The starting design is a 71-residue, three-helix minibinder whose first two helices lie against its target, an 8-oxo-dGTP diphosphatase from Actinomycetes.

Target sequence: MISANHLRGLEQEAAADGIDRLVVGAVIRNQGNVLLLERPVDDFMGGIWELPSGKVEPGEKLDAALAREVAEETGLTIETITSYLGHFDYLGGSGSLRRQLNFAITVGSTEPVILTEHVSYQWASLDGKLPVTDSVREVLRSVS

Starting binder: MSYEEFFRLLIERAKELAREGATFEQLQAKERILRELAREQARTDDPEFLRVFDAAFDAFSDLVRAFFRNR

In silico complex, binder last:
Amino acid sequence: MISANHLRGLEQEAAADGIDRLVVGAVIRNQGNVLLLERPVDDFMGGIWELPSGKVEPGEKLDAALAREVAEETGLTIETITSYLGHFDYLGGSGSLRRQLNFAITVGSTEPVILTEHVSYQWASLDGKLPVTDSVREVLRSVS
Amino acid sequence: MSYEEFFRLLIERAKELAREGATFEQLQAKERILRELAREQARTDDPEFLRVFDAAFDAFSDLVRAFFRNR
């Protein structure tokens, strides 16, 4: 279970690094598989599969953002945030420097998965061949 | 987005952060991260492009440094 001190430390590190926006990402496991979501083909990086993830809103705590984004994107309810898995940085629109903080989590139930923005989902093997970014591949490698 | 527009937006954001209380060290850390990300996105090993690209980031760093020198 991740501590509030650890979460505050992540926020402080991002501020020290001049990060413009925090993003949270979730690694959700089911019988050794991981939940990946397929981006729409007409979206930025269409056809790429990614972790459930989303922007932290102004004033929002990291754990609240993670629970909200997982619920919004997958319909699943977080039970526990078990560990921090590291981050990766990327440029968003308008040159915004974004940092995605990734967390291992458990959910109360792995079904039903209900999508809002993504075209499909899969409980994928960690060493599977779904097209993910190098950054996501590294995160998946870190939990193998 | 053009590189000219990208650097303009970076300069505007750095000024905004400085007015909001960002330290020189925070903006230096940001610049190093941005340089690496933008270099990766360029996907080139062309030495002339990389030289011009690095010069643009050096100019950006110099502007940030001058801004804090005049506070």
């Amino acid at each position: 279970m991740i501590s509030a001190n650890h979460l505050r430390g992540l926020e402080q590190e991002a501020a020290a690094d001049g990060i413009d926006r925090l993003v949270v990402g979730a690694v959700i496991r089911n019988q050794g598989n991981v939940l990946l979501l397929e981006r729409p083909v007409d979206d930025f990086m269409g056809g790429i599969w990614e972790l459930p993830s989303g922007k932290v809103e102004p004033g929002e705590k990291l754990d609240a953002a993670l629970a909200r984004e997982v619920a919004e994107e997958t319909g699943l309810t977080i039970e526990t945030i078990t560990s921090y898995l590291g981050h990766f940085d990327y440029l968003g629109g308008s040159g915004s420097l974004r940092r995605q903080l990734n967390f291992a989590i458990t959910v109360g139930s792995t079904e039903p998965v209900i999508l809002t923005e993504h075209v499909s989902y899969q409980w994928a093997s960690l060493d599977g061949k779904l097209p993910v970014t190098d950054s996501v591949r590294e995160v998946l490698r870190s939990v193998s | 987005m053009s590189y000219e527009e990208f650097f303009r937006l970076l300069i505007e954001r750095a000024k905004e952060l400085a007015r909001e209380g960002a330290t020189f060290e925070q903006l230096q850390a940001k610049e190093r991260i941005l340089r690496e990300l933008a270099r990766e996105q360029a996907r080139t090993d062309d030495p002339e492009f990389l030289r011009v690209f690095d010069a643009a980031f050096d100019a950006f760093s110099d502007l940030v440094r001058a801004f804090f020198r005049n506070r």

On binder helix 2, Gln26, Ala29 and Lys30 meet the target's Ala15 to Asp20 stretch, where a helix ends in a loop. Binder Ile33, Leu34 and Leu37 cover strands carrying target Asp89, Tyr90, Leu91 and Leu97, while helix 1 contributes Phe6, Leu9 and Arg13. All structures and effects described here are computed predictions, not measurements.

## Mutant 1: L9A+K30R+D54N+A66E

Binder Lys30 forms a salt bridge with target Asp20 and hydrogen bonds to the backbone of target Asp17 and Gly18. Binder Leu9 touches target Ser94; positions 54 and 66, on helix 3, make no steady contact.

The combination is predicted to strengthen binding and becomes the reference, the design on which new mutations are made. Binder Arg30 keeps lysine's bonds and also reaches target Leu97 and the Gly95 backbone, while Ala9 loses its contact. Arginine's extra hydrogen-bond donors may explain the gain, though no mutation is isolated.

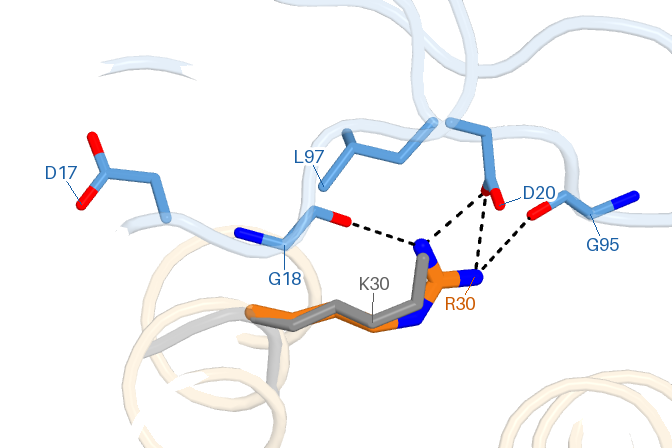
K30R, with the old side chain gray, the new one orange, and target Asp17, Gly18, Asp20, Gly95 and Leu97 blue. The close-ups each come from a single predicted structure, whose polar contacts are dashed; a bond that most other predictions lack is treated as absent in the text.

## Mutant 2: A29K+R30N

Binder Ala29 rests against target Asp17, beside the bonds made by the binder's Arg30. Predicted affinity is far lower, and the complex cannot be modelled reliably. Asparagine is short and neutral, so it probably cannot replace arginine's salt bridge and reach.

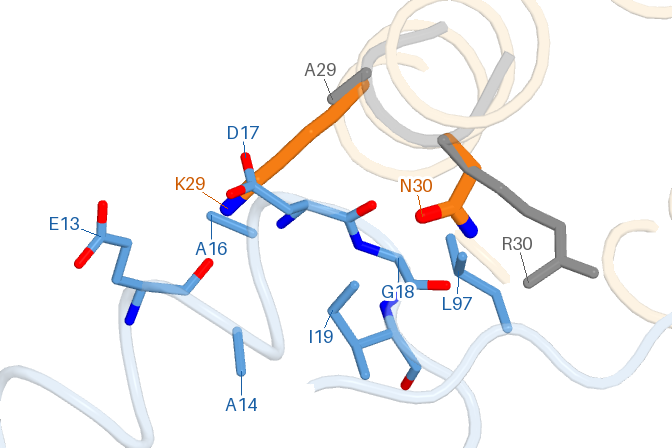
R30N and A29K laid onto the reference pose, near target Ala16, Asp17, Gly18 and Leu97.

## Mutant 3: I33R+D62E

Binder Ile33 sits among target Asp17, Asp89 and Leu97; position 62, on helix 3, has no steady partner. This mutant is expected to be a weaker binder. The new arginine pairs with target Asp89 but leaves the other neighbours, and binder Gln26 loses its hydrogen bond to target Ala15. A salt bridge may be poor compensation for isoleucine's compact fit.

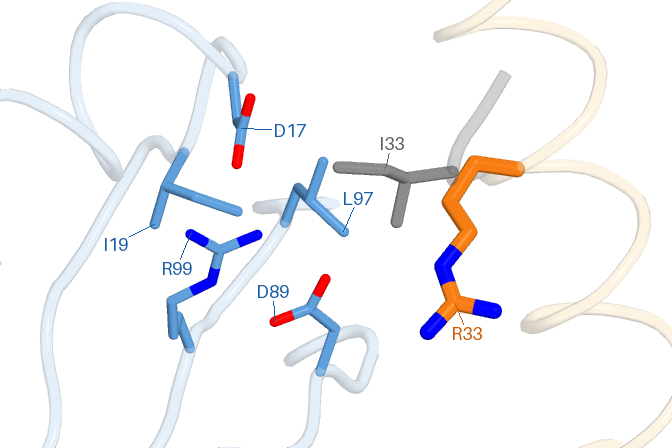
I33R among target Asp17, Asp89 and Leu97.

## Mutant 4: R13K+E25D+R30L+L37D

Binder Arg13 and Arg30 both pair with target Asp20, and binder Leu37 lies on the target strand around Tyr90. Position 25 makes no lasting contact. The set is predicted to weaken binding greatly, leaving no dependable pose. Plausibly, leucine cannot supply arginine's side-chain bonds, and the aspartate at 37 is repelled by target Asp89.

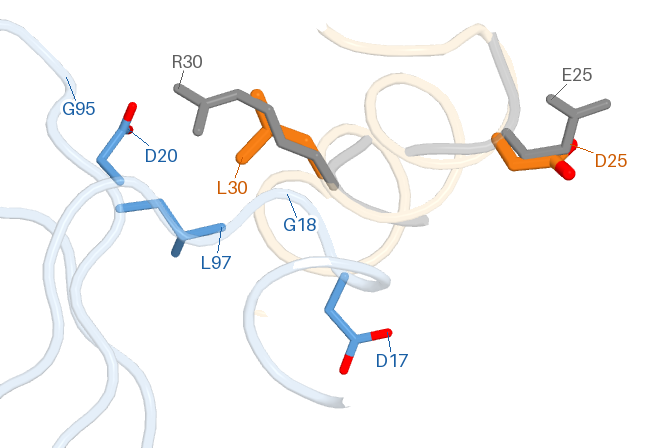
R30L and E25D overlaid on the reference pose, with target Asp17, Gly18 and Asp20.

## Mutant 5: I33R+R43G

Binder Ile33 spans target Asp17 and the strands, whereas binder Arg43 is in a loop off the interface. Predicted affinity drops sharply. Arginine at 33 again pairs with target Asp89 while binder Gln26 lets go. The contacts do not explain why the loss exceeds that of mutant 3; glycine might loosen the loop.

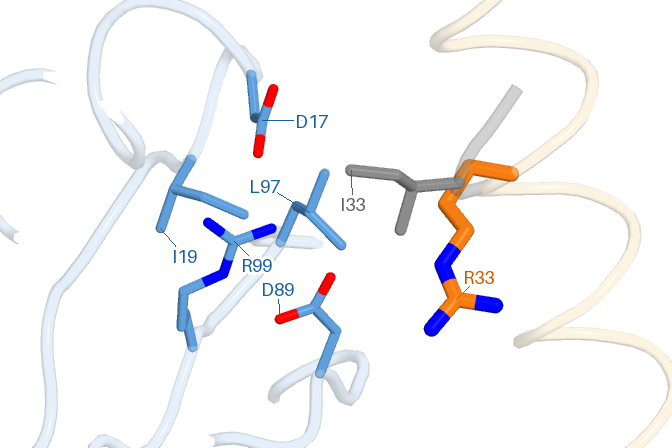
I33R beside target Asp17, Asp89 and Arg99.

## Mutant 6: L10I+L27M

Neither binder Leu10, on helix 1, nor Leu27, on helix 2, touches the target steadily. The pair is expected to make a stronger binder and is carried into the reference. The isoleucine only grazes target Gly95 and the methionine gains no partner, so the contacts leave the improvement unexplained.

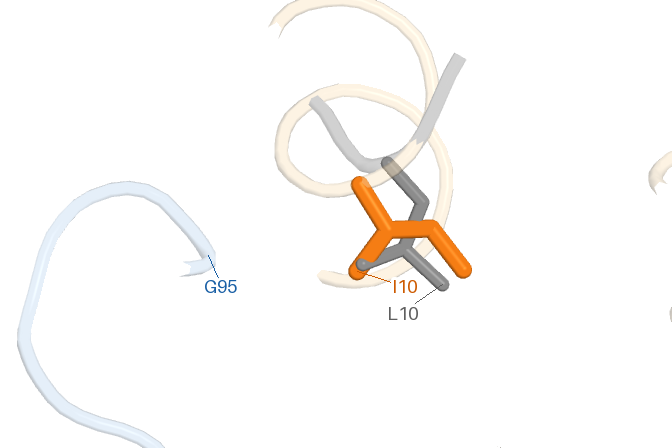
L10I near target Gly95.

## Mutant 7: L37I+A42Y

Binder Leu37 now lies against target Asp89 and Tyr90; position 42, further along helix 2, is outside the interface. Predicted affinity is higher, and this mutant becomes the reference.

Binder Ile37 keeps the same partners, and Tyr42 finds none. Elsewhere, binder Met1 and Ile10 settle against target Leu91 and binder Arg13 against target Gly95, while a contact between binder Ala9 and target Ser94 goes. A small reseating of helix 1 may be responsible.

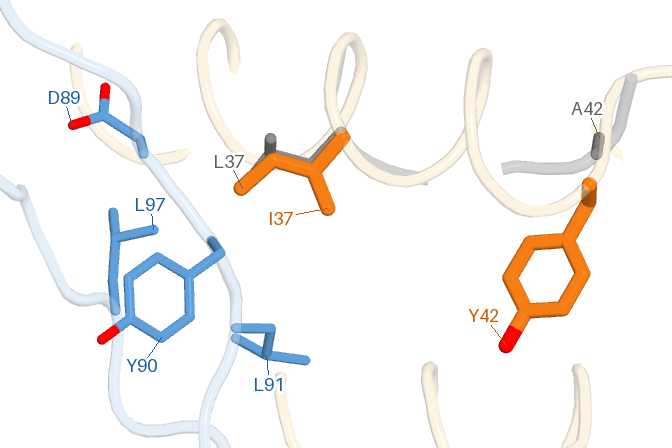
L37I and A42Y with target Asp89, Tyr90 and Leu91.

## Mutant 8: I33R+T44S

Binder Ile33 still meets target Asp17, Asp89 and Leu97; the binder's loop residue Thr44 has no partner. A much weaker binder is expected. The salt bridge to target Asp89 returns, but binder Gln26 loses its hydrogen bond and binder Ala29 leaves target Asp17. The long arginine may displace this part of helix 2.

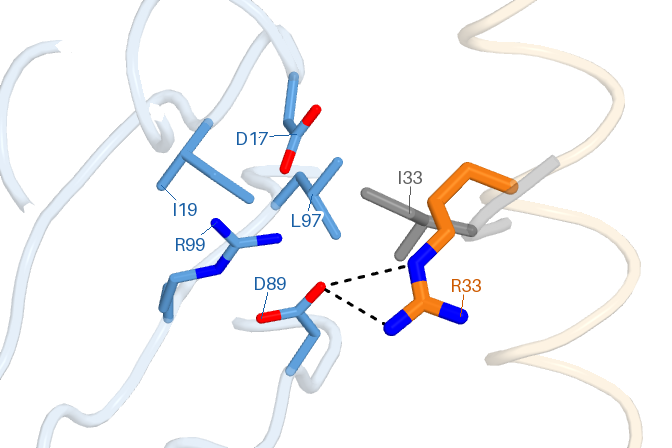
I33R with target Asp17, Ile19 and Asp89.

## Mutant 9: I33R+I37L

Both binder isoleucines touch target Asp89, and the one at 37 also meets target Tyr90. These mutations are predicted to weaken binding substantially. Binder Arg33 pairs with target Asp89 and binder Leu37 reaches target Leu91, yet hydrogen bonds to the backbone of target Ala15 and Asp17 disappear. Those bonds seem to matter more than the added contacts.

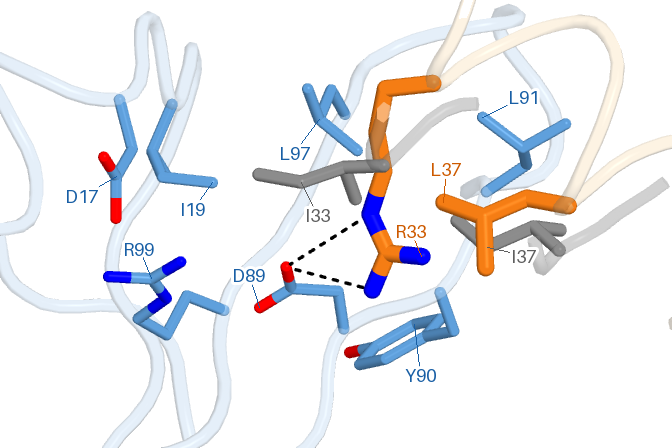
I33R and I37L with target Asp89, Tyr90, Leu91 and Leu97.

## Mutant 10: I10L+Q41S

Binder Ile10 leans on target Leu91, while binder Gln41, on helix 2, makes no steady contact. Predicted affinity is much lower. The leucine only brushes target Leu91 and Gly95, and binder Met1 loses its contact. Together with mutant 6, this suggests that isoleucine's branching near the backbone fits better here, although the serine may contribute.

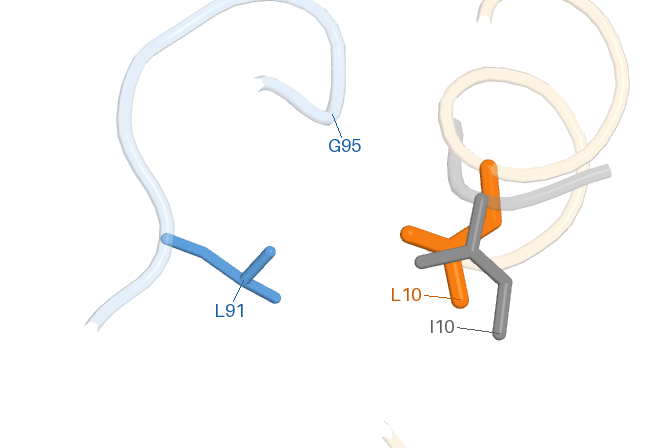
I10L beside target Leu91 and Gly95.

## Mutant 11: Q26E+A29R

Binder Gln26 hydrogen bonds to the backbone of target Ala15 and touches target Ala16; binder Ala29 abuts target Asp17. The pair is predicted to weaken binding. The arginine gains a salt bridge to target Asp17, but the glutamate keeps only glancing contacts. Unlike glutamine, its side chain cannot donate a hydrogen bond to a backbone carbonyl, a likely cause of the loss.

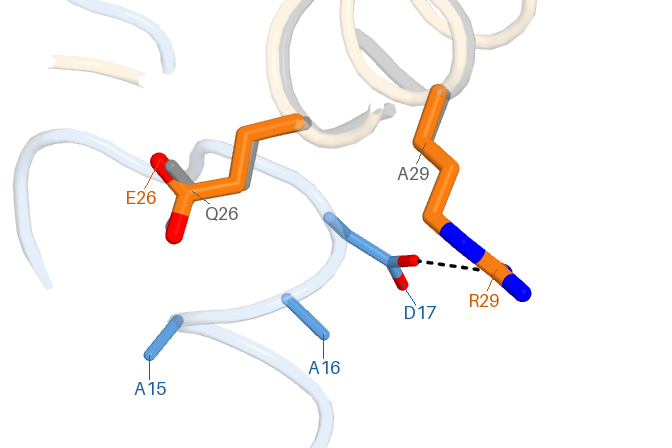
Q26E and A29R with target Ala15, Ala16 and Asp17.

## Mutant 12: R13H+I37K

Binder Arg13 engages target Asp20 and Gly95, and binder Ile37 covers target Asp89 and Tyr90. This is expected to be a far weaker binder, and no reliable placement emerges. Histidine, shorter and mostly neutral, probably forfeits the salt bridge, while lysine puts a charge where nonpolar side chains have fitted.

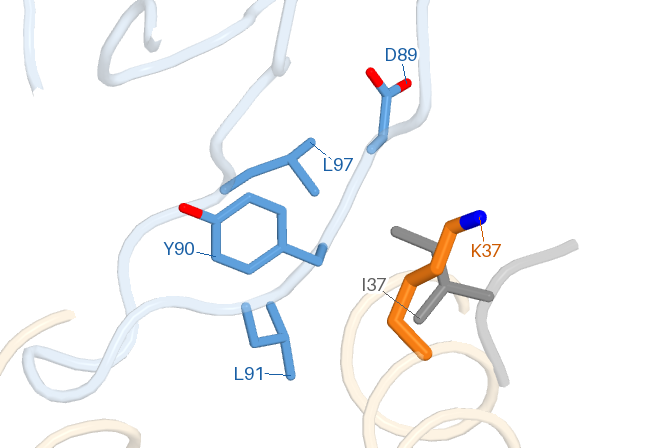
I37K laid onto the reference pose, near target Asp89, Tyr90 and Leu91.

## Mutant 13: S2T+I33R+I37L+R51E

Binder Ile33 and Ile37 lie on the target's strands; binder Ser2, near the chain's start, and Arg51, on helix 3, stay clear. Predicted affinity is lower. The new arginine pairs with target Asp89 but approaches the like-charged target Arg99, and hydrogen bonds to target Ala15, Asp17 and Gly18 are lost. Both effects probably hurt, though the contacts do not show why the drop is milder than in mutant 9.

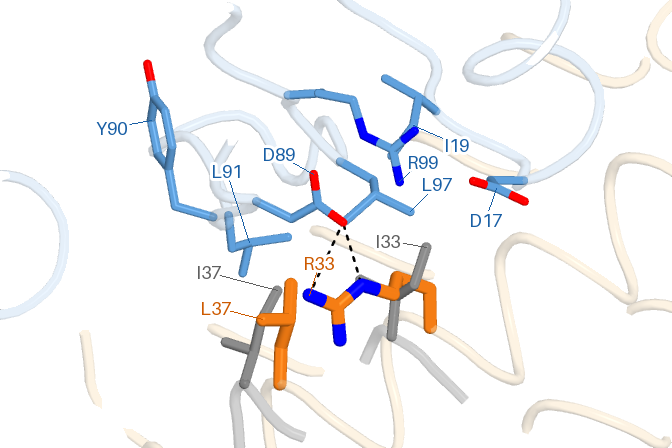
I33R and I37L with target Asp89, Tyr90 and Arg99.

## Mutant 14: Q26E+M27A+A29E+I33R

Binder Gln26, Ala29 and Ile33 line the target from Ala15 to Asp17; binder Met27 has no steady partner. Binding is predicted to weaken severely, and the pose becomes uncertain. The glutamates would face an already acidic stretch, so repulsion may compound the poor fit of arginine at 33.

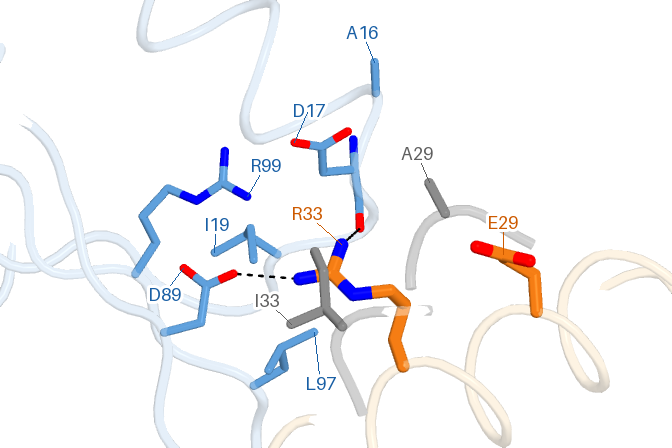
I33R and A29E overlaid on the reference pose, with target Ala16, Asp17 and Asp89.

## Mutant 15: I10R+L17Y+I33V+E40D

Binder Ile10 touches target Leu91, binder Leu17 skims target Asp20, binder Ile33 spans target Asp17 and the strands, and binder Glu40 is near the like-charged target Asp134. Predicted affinity falls steeply.

The tyrosine reaches target Gly18 and the like-charge contact vanishes, but the arginine has no steady partner and the smaller valine misses target Asp17. Lost packing at 10 and 33 plausibly outweighs the gains.

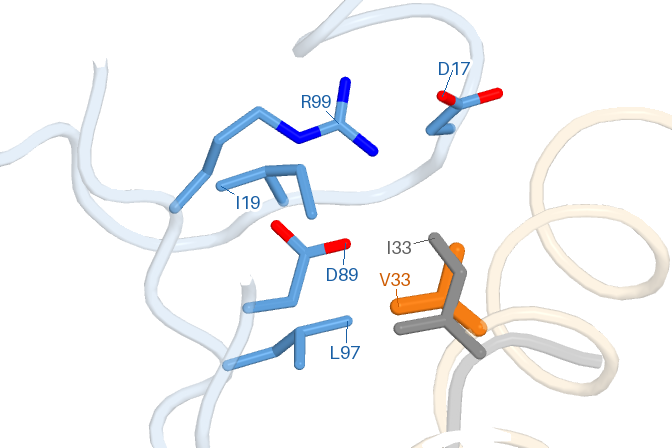
I33V among target Asp17, Asp89 and Leu97.

## Mutant 16: Q26M+A29L

Binder Gln26 holds the backbone of target Ala15, and binder Ala29 sits against target Asp17. The mutant is expected to bind much more weakly. Methionine cannot make glutamine's hydrogen bond. Leucine keeps alanine's contact, but binder Arg30 loses its backbone bond to target Asp17, perhaps because extra bulk holds the helix away.

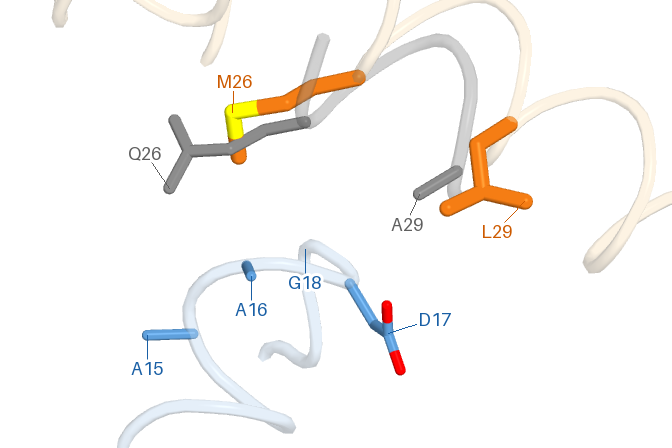
Q26M and A29L with target Ala15, Ala16 and Asp17.

## Mutant 17: R13G+L34V

Binder Arg13 pairs with target Asp20, while binder Leu34 lightly touches target Leu91 and Leu97. Predicted affinity is far lower. Valine fits against target Leu97, but glycine loses the salt bridge, and binder Met1 and Ile10 leave target Leu91. Removing the charge, and perhaps destabilising helix 1, likely accounts for this.

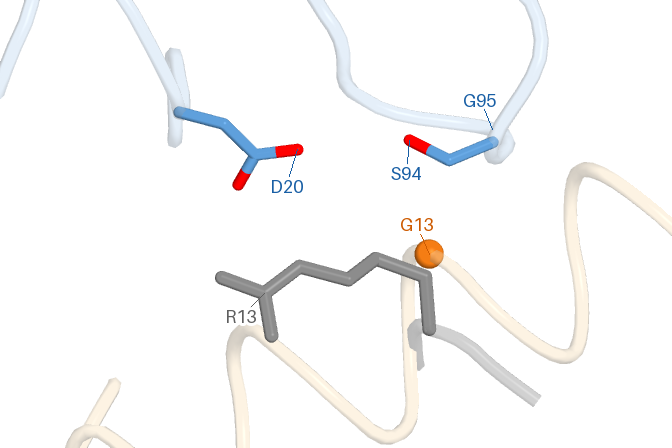
R13G near target Asp20, Ser94 and Gly95.

## The final design

The best design is mutant 7, which carries L9A+L10I+L27M+K30R+L37I+A42Y+D54N+A66E. Its interface is confidently modelled, and its predicted affinity is far higher than that of the start.

Final binder: MSYEEFFRAIIERAKELAREGATFEQMQARERILREIAREQYRTDDPEFLRVFNAAFDAFSDLVREFFRNR

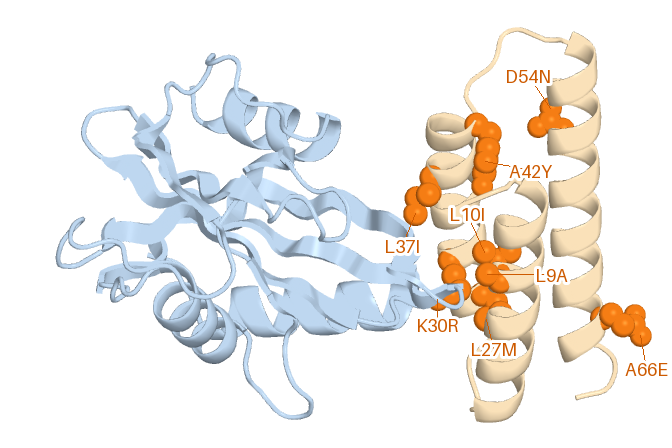
The final complex, with the target pale blue, the binder pale orange and the mutated side chains as orange spheres.

## What this target wants

Because mutations came in groups, preferences at single positions are inferences. Along the target's acidic stretch, the predictions favor arginines at binder positions 13 and 30, both pairing with target Asp20, with the latter also bonding to target backbone. They favor a hydrogen-bond donor, glutamine, at 26 and a small alanine at 29.

Over the strands, they favor nonpolar packing: isoleucine at binder positions 33 and 37, and binder Met1, Phe6 and Ile10 gathered around target Leu91.

They disfavor removing either arginine, placing acids at 26 or 29, and putting charge at 10 or 37. They also disfavor arginine at 33: every mutant carrying it has lower predicted affinity, even when it gains a salt bridge. On this surface, preserving close packing and hydrogen bonds to the target backbone appears to be worth more than adding a charge pair.